Side-chain replacements in a nanobody against a TonB C-terminal domain-containing protein

The target is a TonB C-terminal domain-containing protein from unclassified Elusimicrobiota.

Target sequence: MGNRRILKRVSPVSPDWVATRSLDLTVTVRFQVLPDGRVKPGAVIQKTSGFPDIDTRAIKALSQWRFQPVEAKAGAAEVWGRVTFRFTS

Starting nanobody, numbered sequentially along the chain: QVQLQESGGGLVQAGGSLRLSCAASGSISGFDELGWYRQAPGKQRELVAVITRRGTTYADSVKGRFTISRDNAKNTVYLQMDSLRPEDTAVYYCNAETDGDVSLSYWGQGTQVTVSS

Here is the predicted structure of the unmutated complex.
Amino acid sequence: MGNRRILKRVSPVSPDWVATRSLDLTVTVRFQVLPDGRVKPGAVIQKTSGFPDIDTRAIKALSQWRFQPVEAKAGAAEVWGRVTFRFTS
Amino acid sequence: QVQLQESGGGLVQAGGSLRLSCAASGSISGFDELGWYRQAPGKQRELVAVITRRGTTYADSVKGRFTISRDNAKNTVYLQMDSLRPEDTAVYYCNAETDGDVSLSYWGQGTQVTVSS
């Protein structure tokens, strides 16, 4: 099993036009988790949904996530993560 | 947090062999992807080999010479490096990624491999 649990997971808010257009969108985001469990600012879109509004909503939701903290030690590093958000009608 | 520790690097003459080991502080059976990367001076870190549940993948430059394997009981990943060349000189890093809808990526500190001509 991986080492860091997700303590708080926030889903992105899907805009009405996704359902209206019968779309099935995904966005893949690369991010870093700080030793205290927060998501580091500056998350990167690895695979865009094709819509900047959707990509922004995914990053906004991810910024609110919290991971299990680890003890900060000399040389403690951020951990890279990857997540795919799905927006469906 | 899982910690990864590489070992087995060193100095070897061209044509020689080395076996790198990457010991994990916890179970590796839950990781979707385990791999080896390398970084030569002045170059970007590059993929060498990766092992997943679906199989293995190798960089073209190492195919037929390097073999990645895993031993879940020992929580260890190996890289057997045969027919070594001076171009293989680099710091070799172990990497592990967790499975699931959210994956986290863990890196070791690296082990130096130096291949003399």
């Amino acid at each position: 099993m991986g080492n860091r649990r997700i303590l708080k997971r926030v889903s992105p808010v899907s805009p009405d036009w996704v359902a209206t257009r019968s779309l099935d969108l995904t966005v893949t985001v690369r991010f870093q988790v700080l030793p205290d469990g927060r998501v580091k600012p500056g998350a990167v879109i690895q695979k865009t949904s094709g819509f900047p509004d959707i990509d922004t909503r995914a990053i906004k939701a991810l910024s609110q996530w919290r991971f299990q903290p680890v003890e900060a030690k000399a040389g403690a590093a951020e951990v890279w993560g990857r997540v795919t958000f799905r927006f469906t009608s | 947090q899982v910690q990864l520790q590489e070992s087995g690097g060193g100095l070897v003459q061209a044509g020689g062999s080395l076996r790198l080991s990457c010991a994990a502080s916890g179970s590796i059976s839950g990781f979707d992807e385990l791999g080896w990367y390398r970084q030569a001076p002045g170059k970007q870190r590059e993929l060498v080999a990766v092992i997943t549940r679906r199989g293995t993948t190798y960089a073209d430059s190492v195919k037929g010479r390097f073999t990645i394997s895993r031993d879940n009981a020992k929580n260890t990943v190996y890289l057997q490096m045969d027919s070594l060349r001076p171009e293989d000189t680099a710091v070799y890093y172990c990497n592990a990624e967790t499975d699931g809808d959210v994956s986290l990526s863990y890196w070791g500190q690296g082990t130096q491999v130096t291949v003399s001509s």

Every structure and binding outcome described here is a computational prediction rather than a measurement.

The first mutant replaces Y with E at position 106, in CDR3. What this does to predicted binding is weaken it greatly. Y106 rests against the target's N3 and V79, whereas the mutant cannot be placed reliably on the target. A charged carboxylate is probably a poor substitute for an aromatic ring beside valine. The starting design remains the incumbent, the best so far.

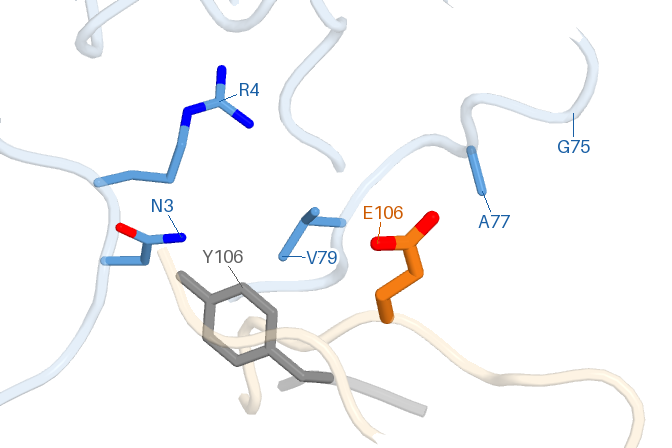
Y to E at position 106, overlaid on the earlier pose near target N3 and V79, with the old side chain gray, the new one orange and target residues blue. Each close-up shows one of several predicted models, with close polar atoms joined by dashes; the text counts only contacts that most of the models share.

With S to N at position 27 and L to G at position 104, predicted binding goes down sharply, and no dependable pose emerges. S27, in CDR1, has no lasting contact, but L104 in CDR3 touches the target's F31, F67 and V79. Removing that hydrophobic side chain is the likelier cause, though the pair leaves this unproven.

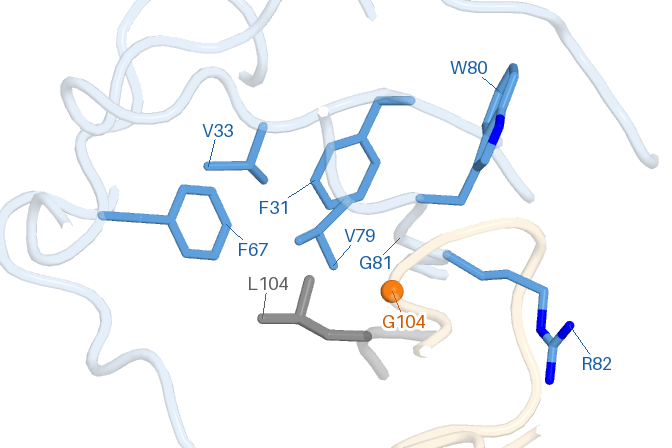
L to G at position 104, overlaid on the earlier pose near target F31, F67 and V79.

For L to N at position 104 with Y to M at position 106, the affinity forecast is a steep decline from the incumbent. The binding geometry becomes uncertain. Both original residues touch the target's V79, and making one polar while removing the other's ring may undermine that shared patch.

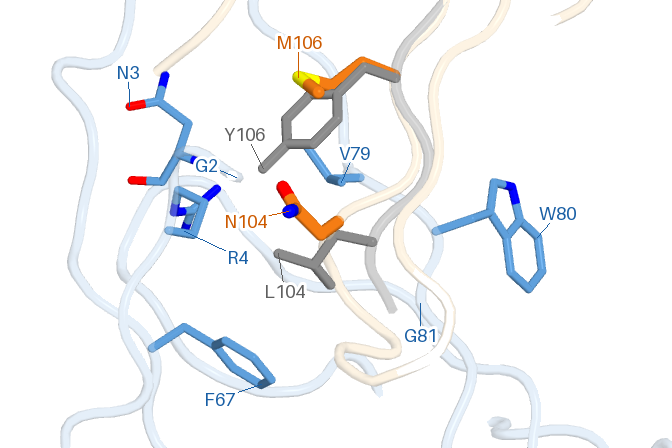
L to N at position 104 and Y to M at position 106, overlaid on the earlier pose near target N3, F67 and V79.

With D to Y at position 101 and V to I at position 102, both in CDR3, the binder's modelled hold loosens greatly, leaving its placement in doubt. D101 forms a salt bridge with the target's R9, and V102 sits among the target's I6, W65, F67 and V83. Lost charge, added bulk or both could be responsible.

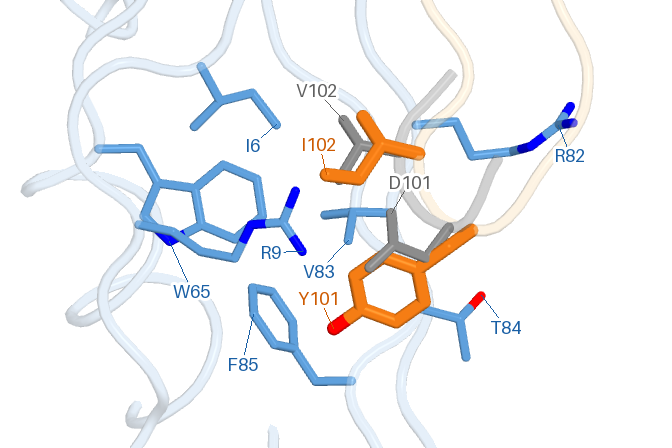
D to Y at position 101 and V to I at position 102, near target R9, W65 and V83.

What Y to M at position 106 does alone is weaken predicted binding, again without a trustworthy pose. Methionine is hydrophobic but flexible, and may not reproduce the ring's fit against the target's N3 and V79. The drop is smaller than with N104 alongside, suggesting that asparagine carries its own cost.

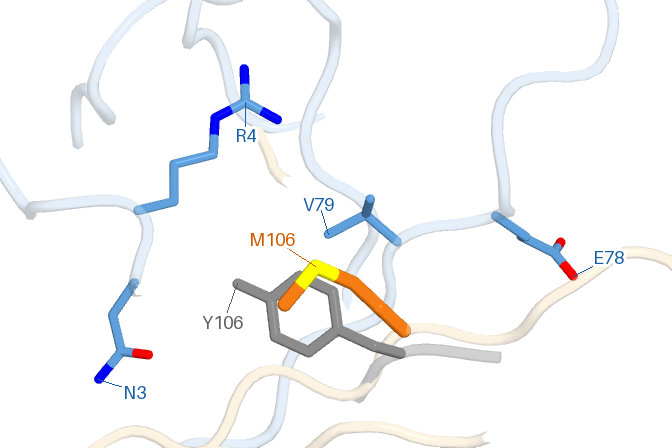
Y to M at position 106, near target N3 and V79.

With S to G at position 27 and V to L at position 102, expected binding goes down and the pose is unresolved. S27 has no steady contact to lose, while leucine may crowd valine's site beside the target's W65 and F67. Glycine could also make CDR1 more flexible.

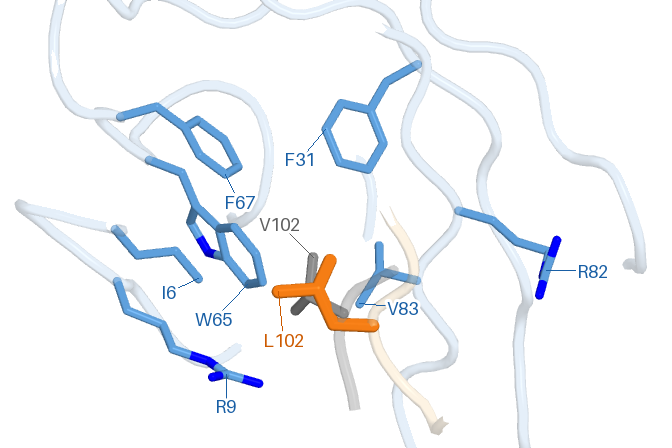
V to L at position 102, near target I6, W65, F67 and V83.

The forecast for S to P at position 105 with Y to K at position 106 is a large decline, with no reliable placement. The backbone of S105 hydrogen-bonds to that of the target's W80. Proline lacks an amide hydrogen and may disrupt this pairing, while lysine puts a charge where the ring meets the target's V79.

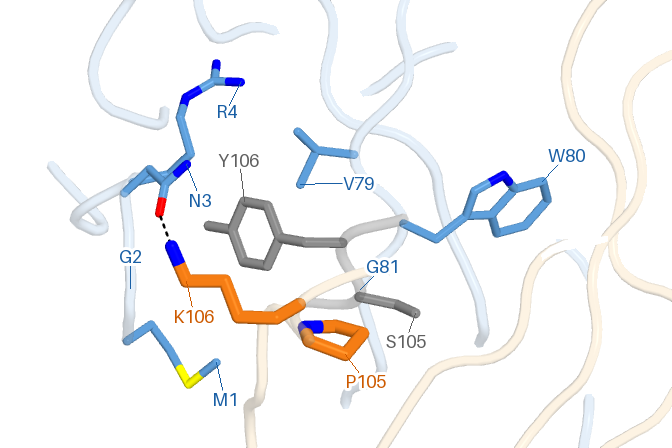
S to P at position 105 and Y to K at position 106, near target N3, V79 and W80.

With T to I at position 98, in CDR3, the predicted hold tightens. Threonine only grazes the target's G2 and N3, while isoleucine settles against N3, perhaps helped by its larger nonpolar surface. The binder's V2 gains a backbone hydrogen bond with target A77, S103 meets target R82, and Y106 trades target N3 for A77. Although L104 loses the target's F31 and F67, this mutant becomes the incumbent.

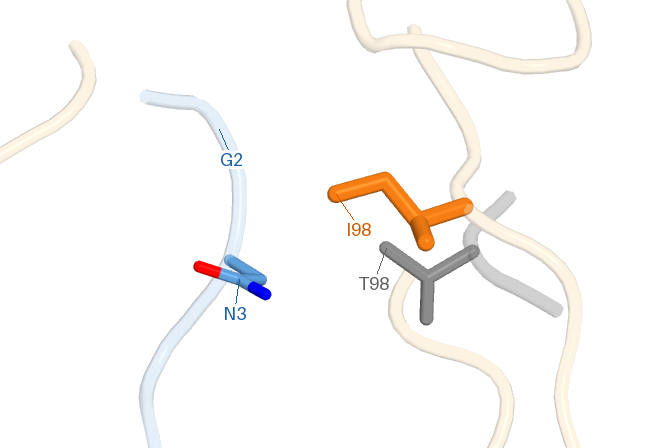
T to I at position 98, near target G2 and N3.

What F to N at the binder's position 31, in CDR1, does to computed binding is weaken it greatly. Phenylalanine leans on the target's G2, but asparagine finds no steady partner and the pose shifts. V102 and L104 pick up contacts, yet V102 leaves target I6, and both V2 and Y106 lose target A77. The ring may help keep the binder aligned.

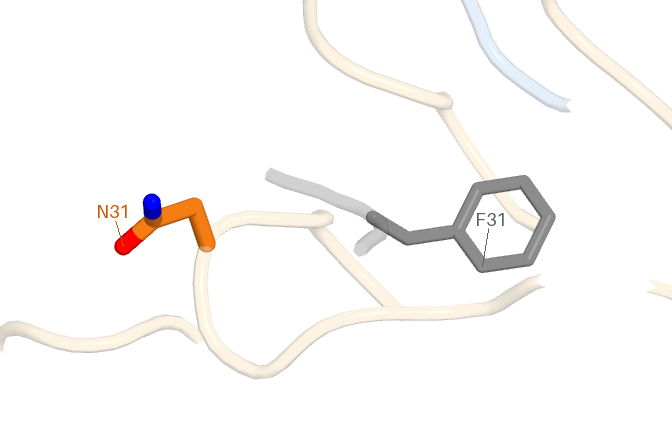
F to N at binder position 31, with the old binder overlaid on the new pose.

With L to W at position 104, predicted binding goes up. The incumbent's leucine touches the target's R4. Tryptophan keeps that contact and adds the target's N3, F31, V33, F67, V79, W80 and G81, so its broad indole seems to fill a largely hydrophobic site. V102 exchanges target I6 and W65 for F31 and G81. W104 is carried forward.

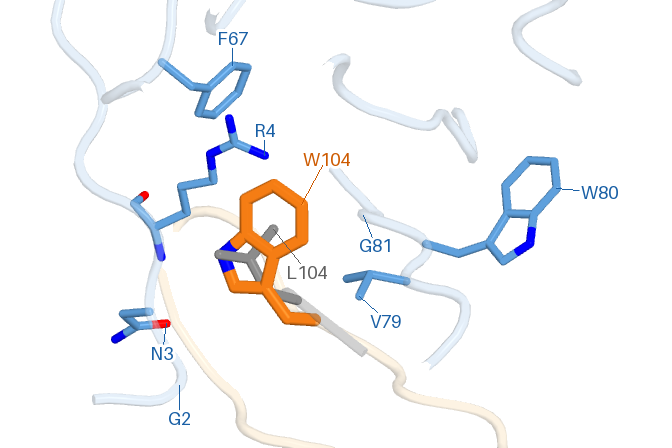
L to W at position 104, near target R4, F67, V79 and W80.

For G to R at position 30 with D to E at position 101, the affinity forecast is an improvement over the incumbent. In CDR1, R30 reaches the target's M1, where glycine had no stable contact. E101 preserves the salt bridge with target R9 using a longer side chain. Either could help, and both are kept.

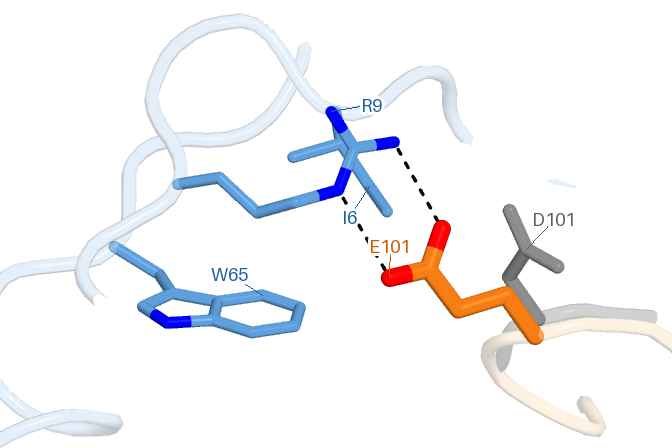
D to E at position 101, near target I6, R9 and W65.

With E to Q at position 97 and Y to K at position 106, the modelled hold loosens drastically and the pose becomes unreliable. Glutamine lacks the charge for E97's salt bridge from CDR3 to target R82. Lysine removes a tyrosine that now hydrogen-bonds to the backbone of target G2 and touches A77 and V79. Their separate costs are unknown.

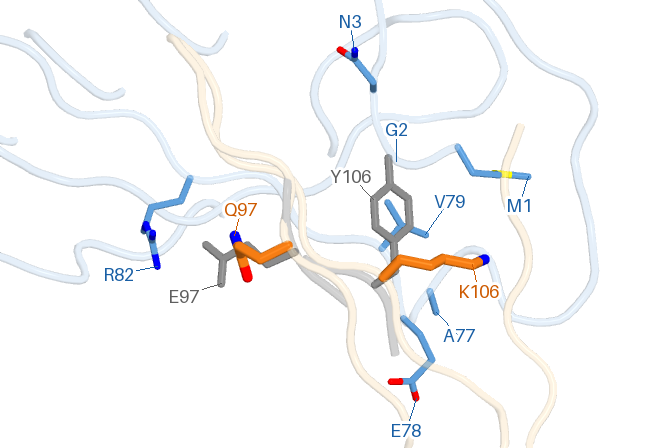
E to Q at position 97 and Y to K at position 106, near target G2, V79 and R82.

What V to L at position 102 does on its own is weaken predicted binding. Leucine keeps the target's F67 and V83 but swaps its F31 and G81 for I6 and W65. Both residues are hydrophobic, so shape probably matters more than chemistry here.

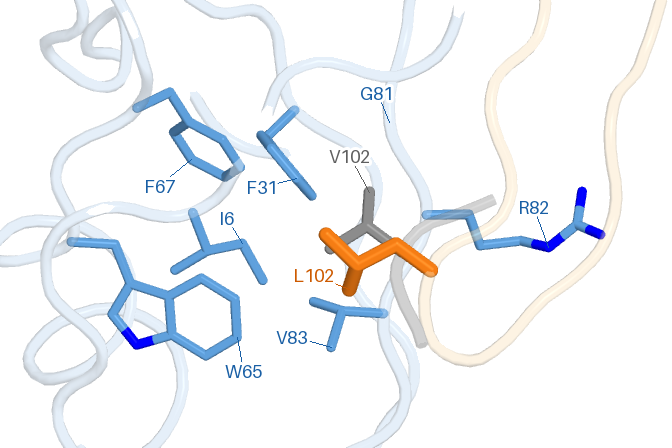
V to L at position 102, near target I6, F31, W65 and F67.

With W to R at position 104, expected binding falls steeply, and the binder has no well-defined placement. Arginine is long, but its charge probably suits the target's F31, V33, F67 and V79 much less than the indole does.

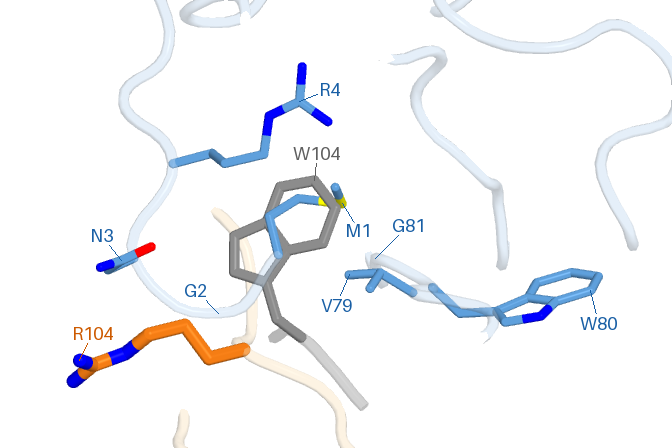
W to R at position 104, near target N3, V79 and W80.

The forecast for W to N at position 104 is a large decline, also without a credible pose. Asparagine is neutral but small and polar, and would likely leave much of tryptophan's hydrophobic site empty.

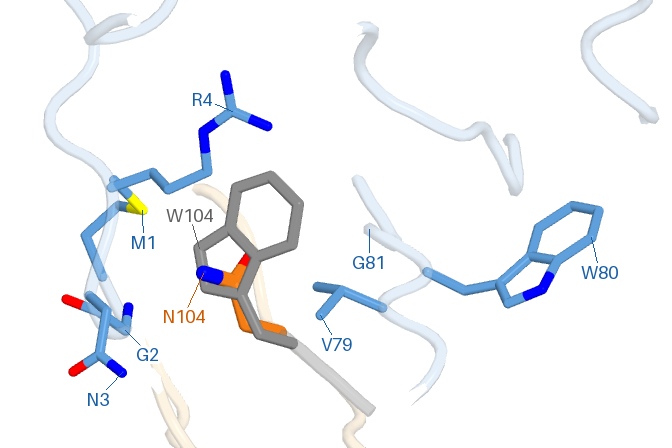
W to N at position 104, near target V79, W80 and G81.

With E to K at position 33 and S to T at position 103, the predicted hold tightens. Position 33, in CDR1, has no persistent contact before or after, and T103 keeps serine's backbone hydrogen bond and packing with target R82. The contacts do not explain the gain, though threonine generally favors extended backbones. Both replacements enter the incumbent.

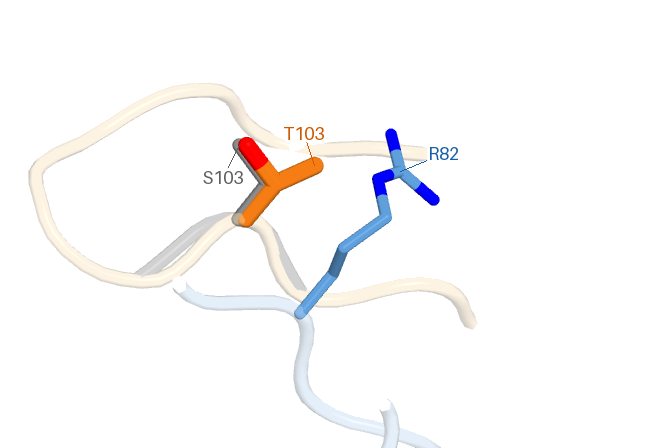
S to T at position 103, beside target R82.

What I to L at position 98 does to computed binding is leave it about as is. Isoleucine now only brushes the target's N3, while leucine lies against G2 and N3. Either nonpolar shape seems acceptable, and I98 stays.

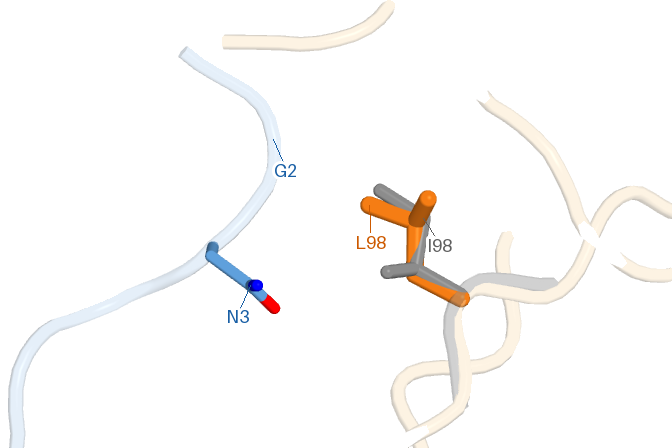
I to L at position 98, near target G2 and N3.

With W to Y at position 104, predicted binding goes down sharply. Tyrosine keeps the target's N3, F67 and V79 and hydrogen-bonds to its R4 backbone, but loses its F31, V33, W80 and G81. The framework's Q1, V2 and Q3 also lose their links to target E71, A77 and G75, respectively. A single ring appears too small to stand in for the indole.

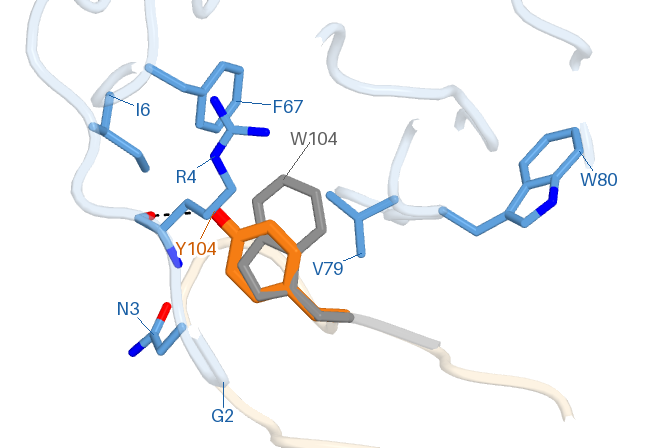
W to Y at position 104, near target R4, F67 and V79.

For S to R at position 27, the forecast is no real departure from the incumbent. Neither residue engages the target consistently, which probably explains the indifference. S27 stays.

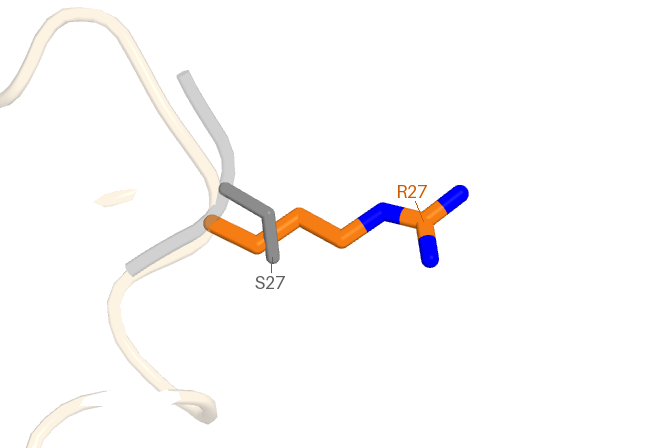
S to R at binder position 27.

The best design overall carries R30, K33, I98, E101, T103 and W104. It is predicted to bind far better than the start, with a confidently modelled interface.

Final sequence: QVQLQESGGGLVQAGGSLRLSCAASGSISRFDKLGWYRQAPGKQRELVAVITRRGTTYADSVKGRFTISRDNAKNTVYLQMDSLRPEDTAVYYCNAEIDGEVTWSYWGQGTQVTVSS

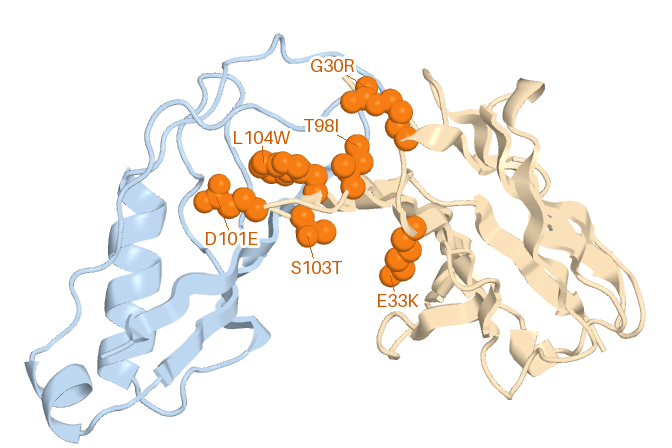
The final complex, with the target pale blue, the binder pale orange and side chains that differ from the start as orange spheres.

The predictions favor a binder that pairs its backbone with the target's strand: T103 with R82, S105 with W80 and framework W107 with E78. The binder's first three residues add contacts along the target's loop from E71 to A77. Side chains on CDR3 complete the fit, with tryptophan at 104 against the target's F31, V33, F67 and V79, compact valine at 102, tyrosine at 106, and isoleucine or leucine at 98. Acidic residues at 97 and 101 complement the target's R82 and R9, although neither was replaced alone. In CDR1, the predictions favor keeping phenylalanine at 31, while 27 tolerates arginine.

They disfavor smaller, polar or charged residues at 104, even tyrosine, as well as leucine at 102 and loss of the ring at 106. Proline at 105 and neutral residues at 97 or 101 are also suspect, though each appears only alongside another replacement.